Replacements in a minibinder against a Toprim domain-containing protein

A tryptophan on a loop marks one end of the binding site on this target, a Toprim domain-containing protein from Enterobacterales. From there the site runs along a helix and a neighbouring strand. All the structures and binding effects described here are computed, not measured.

Target sequence: MMSLQEDNYLKYAESVAIRMSPVASTLGIAEGIETALSCKQVYGVNTWSTMNSGHMEKFLTPRGVKHLIIFTDMDWSATGHAAAMKCAHKNLLANNDLDKVSVRWPDFGDFNNLLQNGDQARELTFMKKQRETA

Starting binder, 84 residues: ESMADIVEKLAKRYRKQGVISDKEFNDMKKEIDRVRKVKNPRLRHLQAIILYAILDLAKFLYEDSLKDGDKIEFYPKFLNEDDN

At the start, the binder's third helix lays Leu46, Ile50, Ile54, Leu57 and Leu61 across a largely hydrophobic surface, from the target's loop tryptophan, Trp76, to its Leu92 and Phe126. A binder strand also pairs with the target's strand through backbone hydrogen bonds. Every replacement is in the binder, and each variant is compared with the parent sequence, meaning the best design up to that point.

1. Relative to the parent sequence, is the R34T and E73D variant a tighter or a looser binder? Looser, by prediction, so the parent stays. Binder Arg34 rests against target Arg122 despite their like charges, whereas threonine hardly reaches it. Binder Asp73 gains a contact with target Lys129. The lost packing may outweigh any relief from repulsion, but the two replacements are not tested separately.

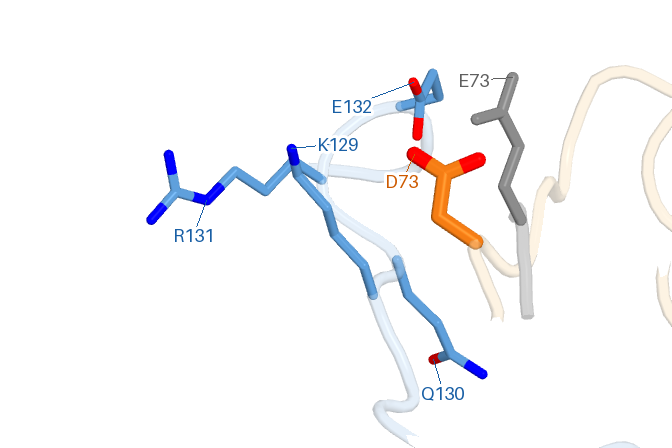
E73D beside target Lys129 and Arg131, with the old side chain in gray, the new one in orange and target residues in blue. These views use one predicted model apiece and draw its polar contacts as dashes; the text goes by what most predictions agree on, which may be fewer bonds.

2. How does the D70Q and E81G variant stack up against the parent sequence? Ahead of it in predicted binding, and both replacements are carried forward. These loop positions only graze the target, Gln70 near its Lys129 and Arg131, and Gly81 near its Gln120. Removing a glutamate near target Glu123 might ease repulsion, but such faint contacts do not explain the gain.

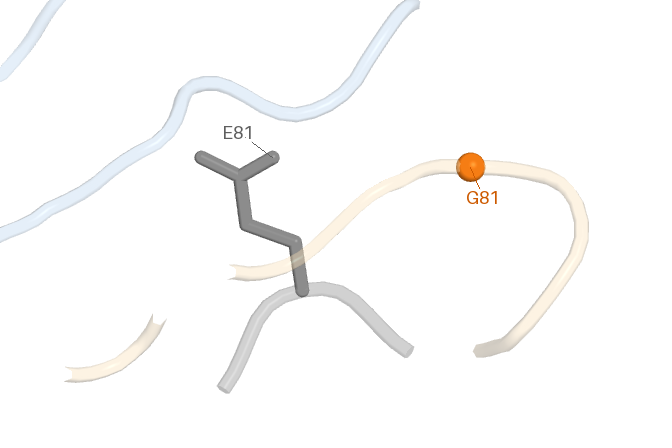
E81G, with the old binder laid onto the new pose and no target residue close enough to be drawn.

3. Is binding gained or reduced with D68T and Y75T? Gained, by a large predicted margin, and this variant becomes the parent. Binder Asp68 has no lasting contact, while Thr68 makes a backbone hydrogen bond to target Arg131. Position 75 keeps the parent's backbone bond to target Thr125, and threonine's branched side chain generally suits a strand. Nearby, target Lys129 gains a hydrogen bond from binder Gln70 and a salt bridge with binder Glu73. Elsewhere, binder Glu31 and Leu61 lose contacts with target Arg122 and His89, respectively. A better seated loop and strand may account for the result, though neither replacement can take sole credit.

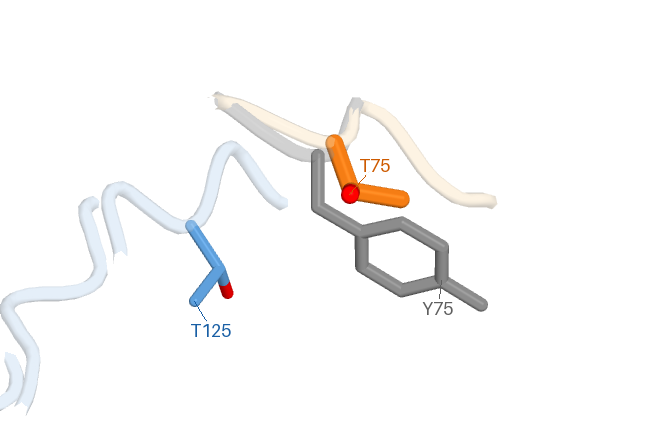
Y75T beside target Thr125.

4. Are I50L and P76M harmful or helpful to the complex? Neither; they are predicted to be roughly neutral and are not kept. Leucine at 50 retains target His81 and Trp105 but loses Met74. Methionine at 76 reaches target Trp105, where proline only brushes the target's strand. A small loss and a small gain may cancel.

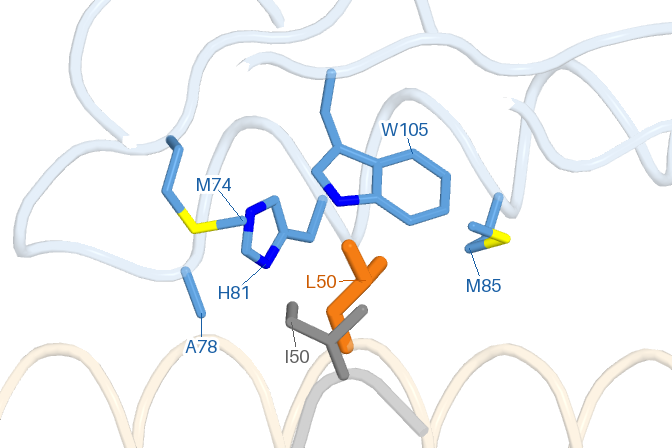
I50L among target Met74, His81, Met85 and Trp105.

5. Is the variant with R42L, L43I, F78L and L79V a tighter or a looser binder than the parent sequence? Much looser, by prediction, and it is dropped. Binder positions 42 and 43 both give up their packing against target Trp76, and binder Leu46 loses target Phe108. The new residues at 78 and 79 keep their predecessors' partners. This points to poorer coverage of the target's aromatic loop residues, although the four changes cannot be separated.

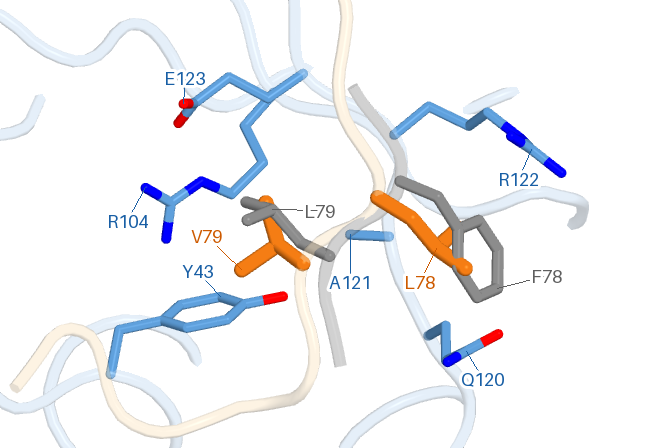
L79V and F78L with target Tyr43, Arg104 and Gln120 through Glu123.

6. How does the I50L and I54D variant compare with the parent sequence? It falls far behind in predicted binding and is discarded. No reliable bound arrangement emerges, so its contacts cannot be read. In the parent, binder Ile54 lies against target Leu124. Since I50L is tolerated alongside P76M in variant 4, the likelier cause is aspartate at 54, whose charge would be costly to bury against a hydrophobic surface.

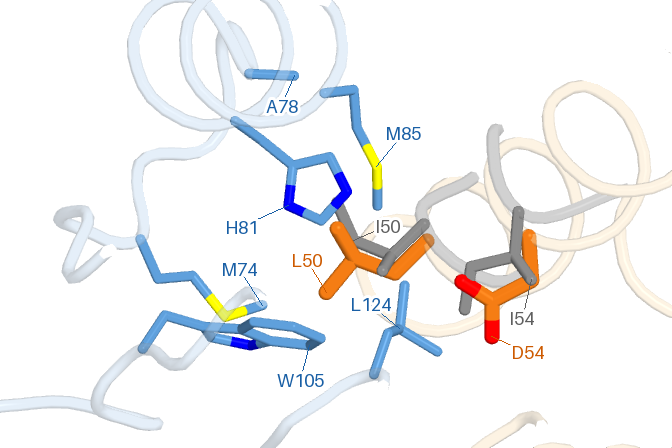
I50L and I54D with target Met74, His81, Met85, Trp105 and Leu124.

7. Is binding gained or reduced with I50F, L61M, D64P and K77R? Greatly reduced in the computation, so the parent stands. Binder Asp64 hydrogen-bonds to target His89 and touches Leu93; proline does neither and, lacking a backbone NH, may disturb the helix. Phenylalanine at 50 keeps the same partners, methionine at 61 shifts away from target Phe126, and arginine at 77 keeps the backbone bond to target Glu123 but loses the salt bridge. Proline is a plausible culprit, though it is not tested alone.

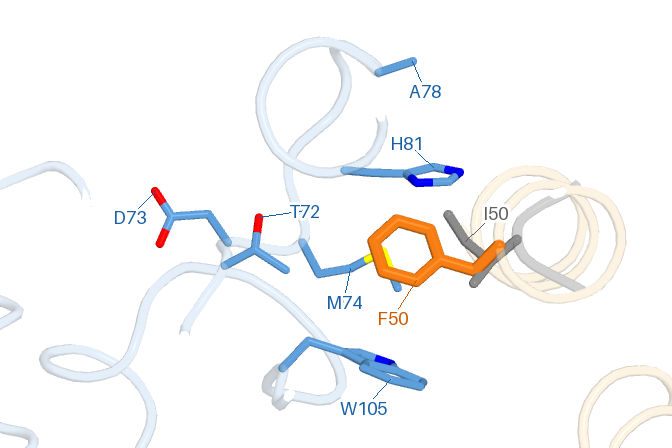
I50F among target Met74, Ala78, His81 and Trp105.

8. Do L61V and N80V harm or help the complex? Neither; predicted binding is about the same, and the parent is retained. The shorter valine at 61 keeps target Phe126 but loses Leu92, and valine at 80 draws back from target Gln120. Those two contacts appear to be dispensable here.

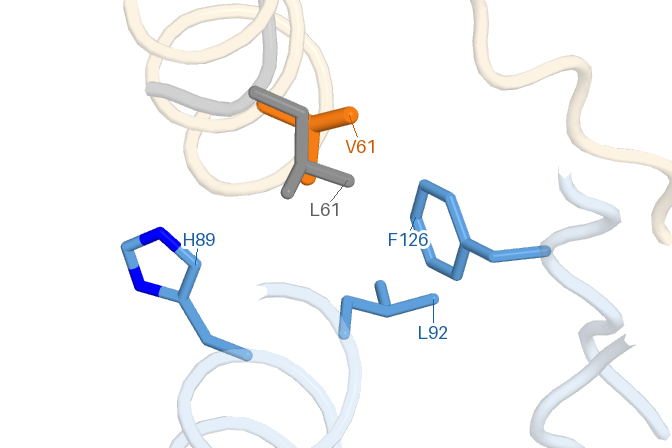
L61V beside target His89, Leu92 and Phe126.

9. Do R34E, G69Y, E73Q and P76Y make a tighter or a looser binder? A far looser one is predicted, and none is kept. The variant cannot be placed on the target with confidence, which leaves the cause uncertain. Glutamine cannot reproduce the salt bridge between binder Glu73 and target Lys129, and replacing binder Gly69 may strain the loop leading into the strand.

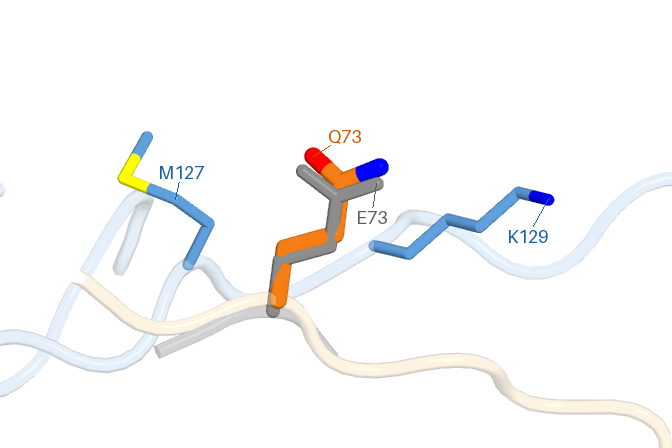
E73Q with target Met127 and Lys129.

10. How does the variant with T68W, Q70Y, L79R and N84W stack up against the parent sequence? Behind it, by prediction, so it is set aside. Binder Leu79 nestles against target Arg104 and Glu123 and bonds to the backbone of Ala121. Arginine loses these contacts and brings a positive charge near target Arg122. Tyrosine at 70 trades target Lys128 and Lys129 for a backbone bond to Arg131, which position 68 gives up. Binder Trp84 covers the patch that Leu79 vacates, but apparently does not make up for the losses.

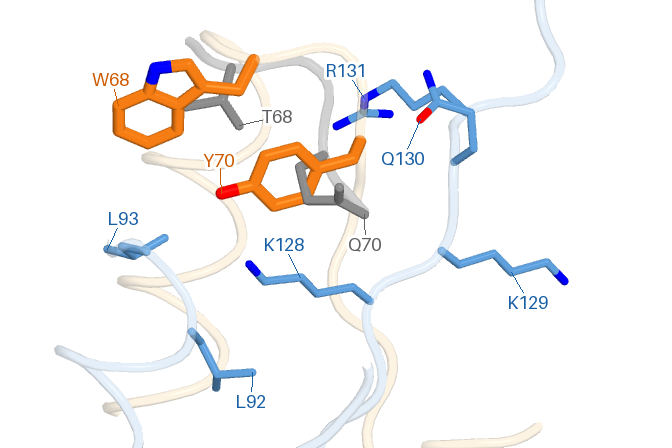
Q70Y and T68W with target Leu92, Leu93 and Lys128 through Arg131.

11. Is binding gained or reduced with L43H and N80E? Neither; it is computed to be essentially unchanged, and the parent stays. Histidine at 43 lies against target Trp76 and Phe108, as leucine does. Glutamate at 80 loses touch with target Gln120, again suggesting that this binder side chain contributes little.

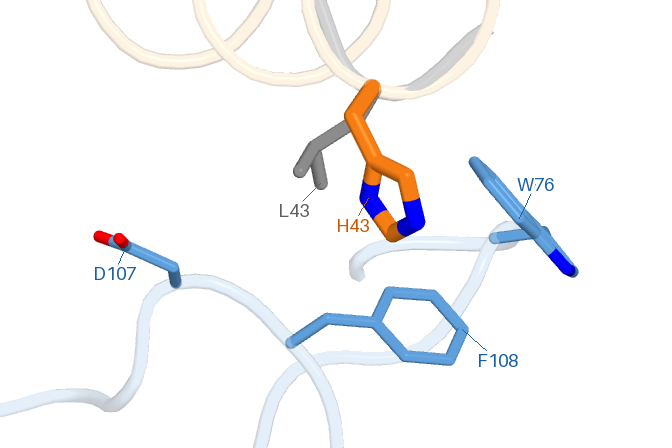
L43H beside target Trp76, Asp107 and Phe108.

12. Are A53M, F60K, P76L and F78P harmful or helpful to the complex? Helpful, by prediction, and all four enter the parent sequence. Binder Ala53 scarcely reaches the target, whereas methionine extends to its His81 and Ala82. Leucine at 76 settles against target Trp105 and Leu124 and supplies a backbone NH that proline lacks. Lysine at 60 keeps contact with target His89, while proline at 78 keeps target Gln120 but loses Arg122. Salt bridges also form from binder Glu31 and Arg34 to target Arg122 and Asp107, respectively. Fuller hydrophobic packing is a reasonable explanation, but the gain belongs to the set.

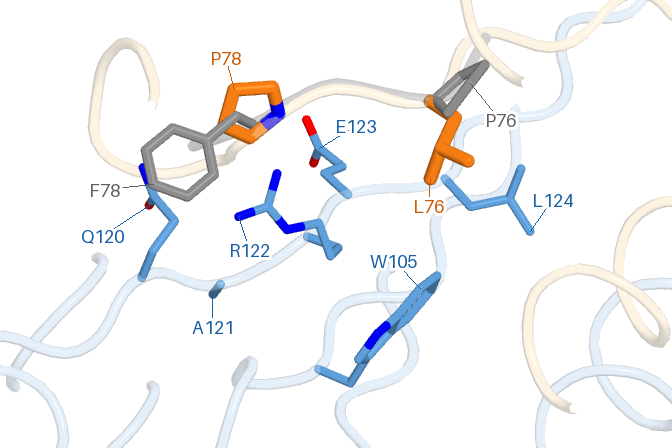
F78P and P76L with target Trp105 and Gln120 through Leu124.

13. Relative to the parent sequence, is the L46I and K77H variant tighter or looser? Neither; its modelled affinity roughly matches, and it is not adopted. Isoleucine at 46 holds on to target Trp76 while losing Met74 and Ala78. Histidine at 77 preserves the backbone bond to target Glu123. The retained contacts seem to be enough.

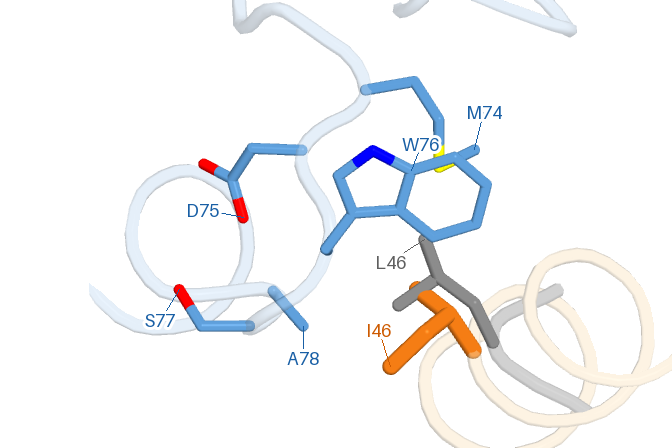
L46I beside target Met74, Trp76 and Ala78.

14. Where does the L43K and I72F variant stand against the parent sequence? Roughly level in predicted binding, so nothing changes. Lysine at 43 still meets target Trp76 and Phe108, presumably through its hydrocarbon stem. Phenylalanine at 72 keeps target Leu92 and Lys128 and exchanges Phe126 for Leu93, which looks like an even trade.

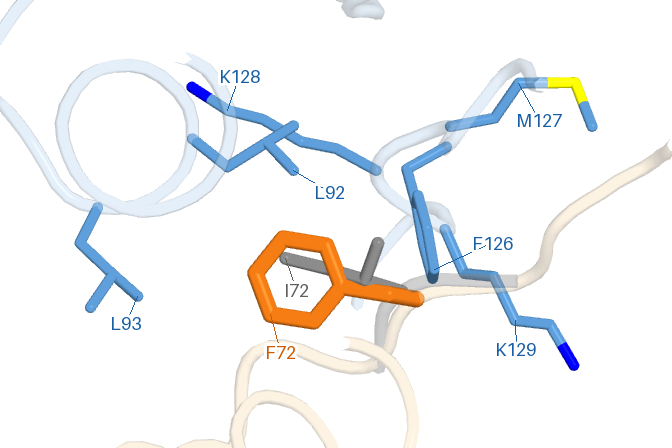
I72F among target Leu92, Leu93, Phe126 and Lys128.

15. Is binding gained or reduced with L43Y and K77R? Neither, according to the prediction, and the parent remains. Tyrosine at 43 adds target Met74 to its contacts with Trp76 and Phe108, without evident benefit. Arginine at 77 keeps the backbone bond to target Glu123, and its tolerance here suggests that it is not the main problem in variant 7.

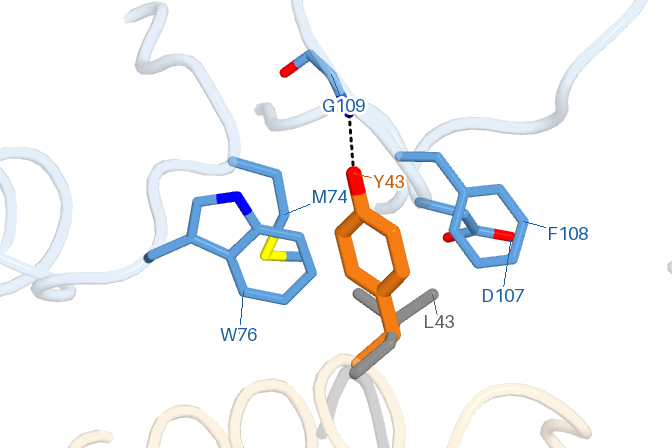
L43Y beside target Met74, Trp76 and Phe108.

16. Are Q47I and K77S harmful or helpful to the complex? Roughly neutral in the computation, and they are not kept. Binder Gln47 touches target Met74 and hydrogen-bonds to the backbone of Asp107; isoleucine loses the bond and most of the contact. Even a small serine at 77 maintains pairing with target Glu123, as expected for a bond between backbones.

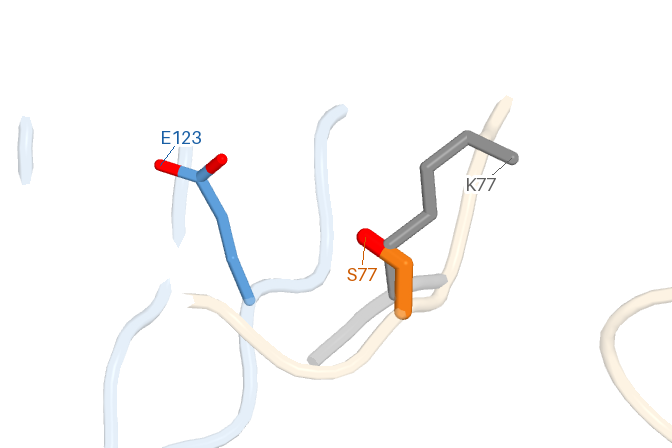
K77S beside target Glu123.

The best design overall is variant 12, which is predicted to bind far better than the start. It carries A53M, F60K, D68T, D70Q, Y75T, P76L, F78P and E81G.

Final sequence: ESMADIVEKLAKRYRKQGVISDKEFNDMKKEIDRVRKVKNPRLRHLQAIILYMILDLAKKLYEDSLKTGQKIEFTLKPLNGDDN

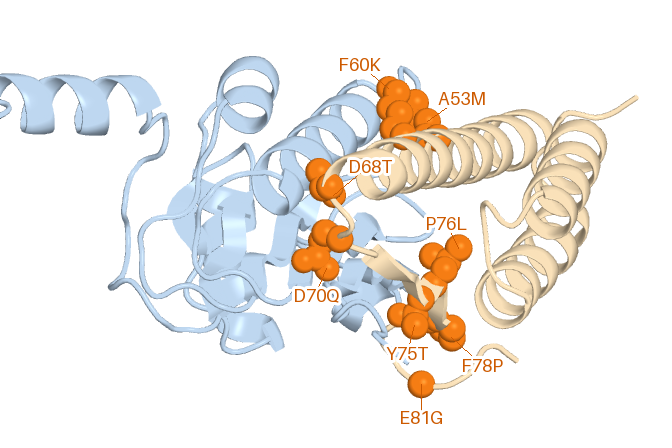
The whole final complex, with the target in pale blue, the binder in pale orange and side chains that differ from the start as orange spheres.

What does this target want from a binder? The predictions favor a helix with a continuous hydrophobic face, using binder Leu46, Ile50, Met53, Ile54, Leu57 and Leu61 to cover target Met74, His81, Met85, Trp105, Leu124 and Phe126. At one end, binder Asp64 hydrogen-bonds to target His89. At the other, binder Arg42 and position 43 cover target Trp76, with leucine, histidine, lysine and tyrosine all tolerated at 43.

They also favor backbone pairing along the target from Ala121 to Lys129, with threonine at binder position 75 and hydrophobic side chains at 72, 74, 76 and 79. Binder positions 77 and 80 accept varied side chains. Since every variant combines replacements, the cautions are inferences: avoid a charge at binder position 54, proline at 64, arginine at 79, replacing binder Arg34 and Glu73 together, and changes that uncover target Trp76.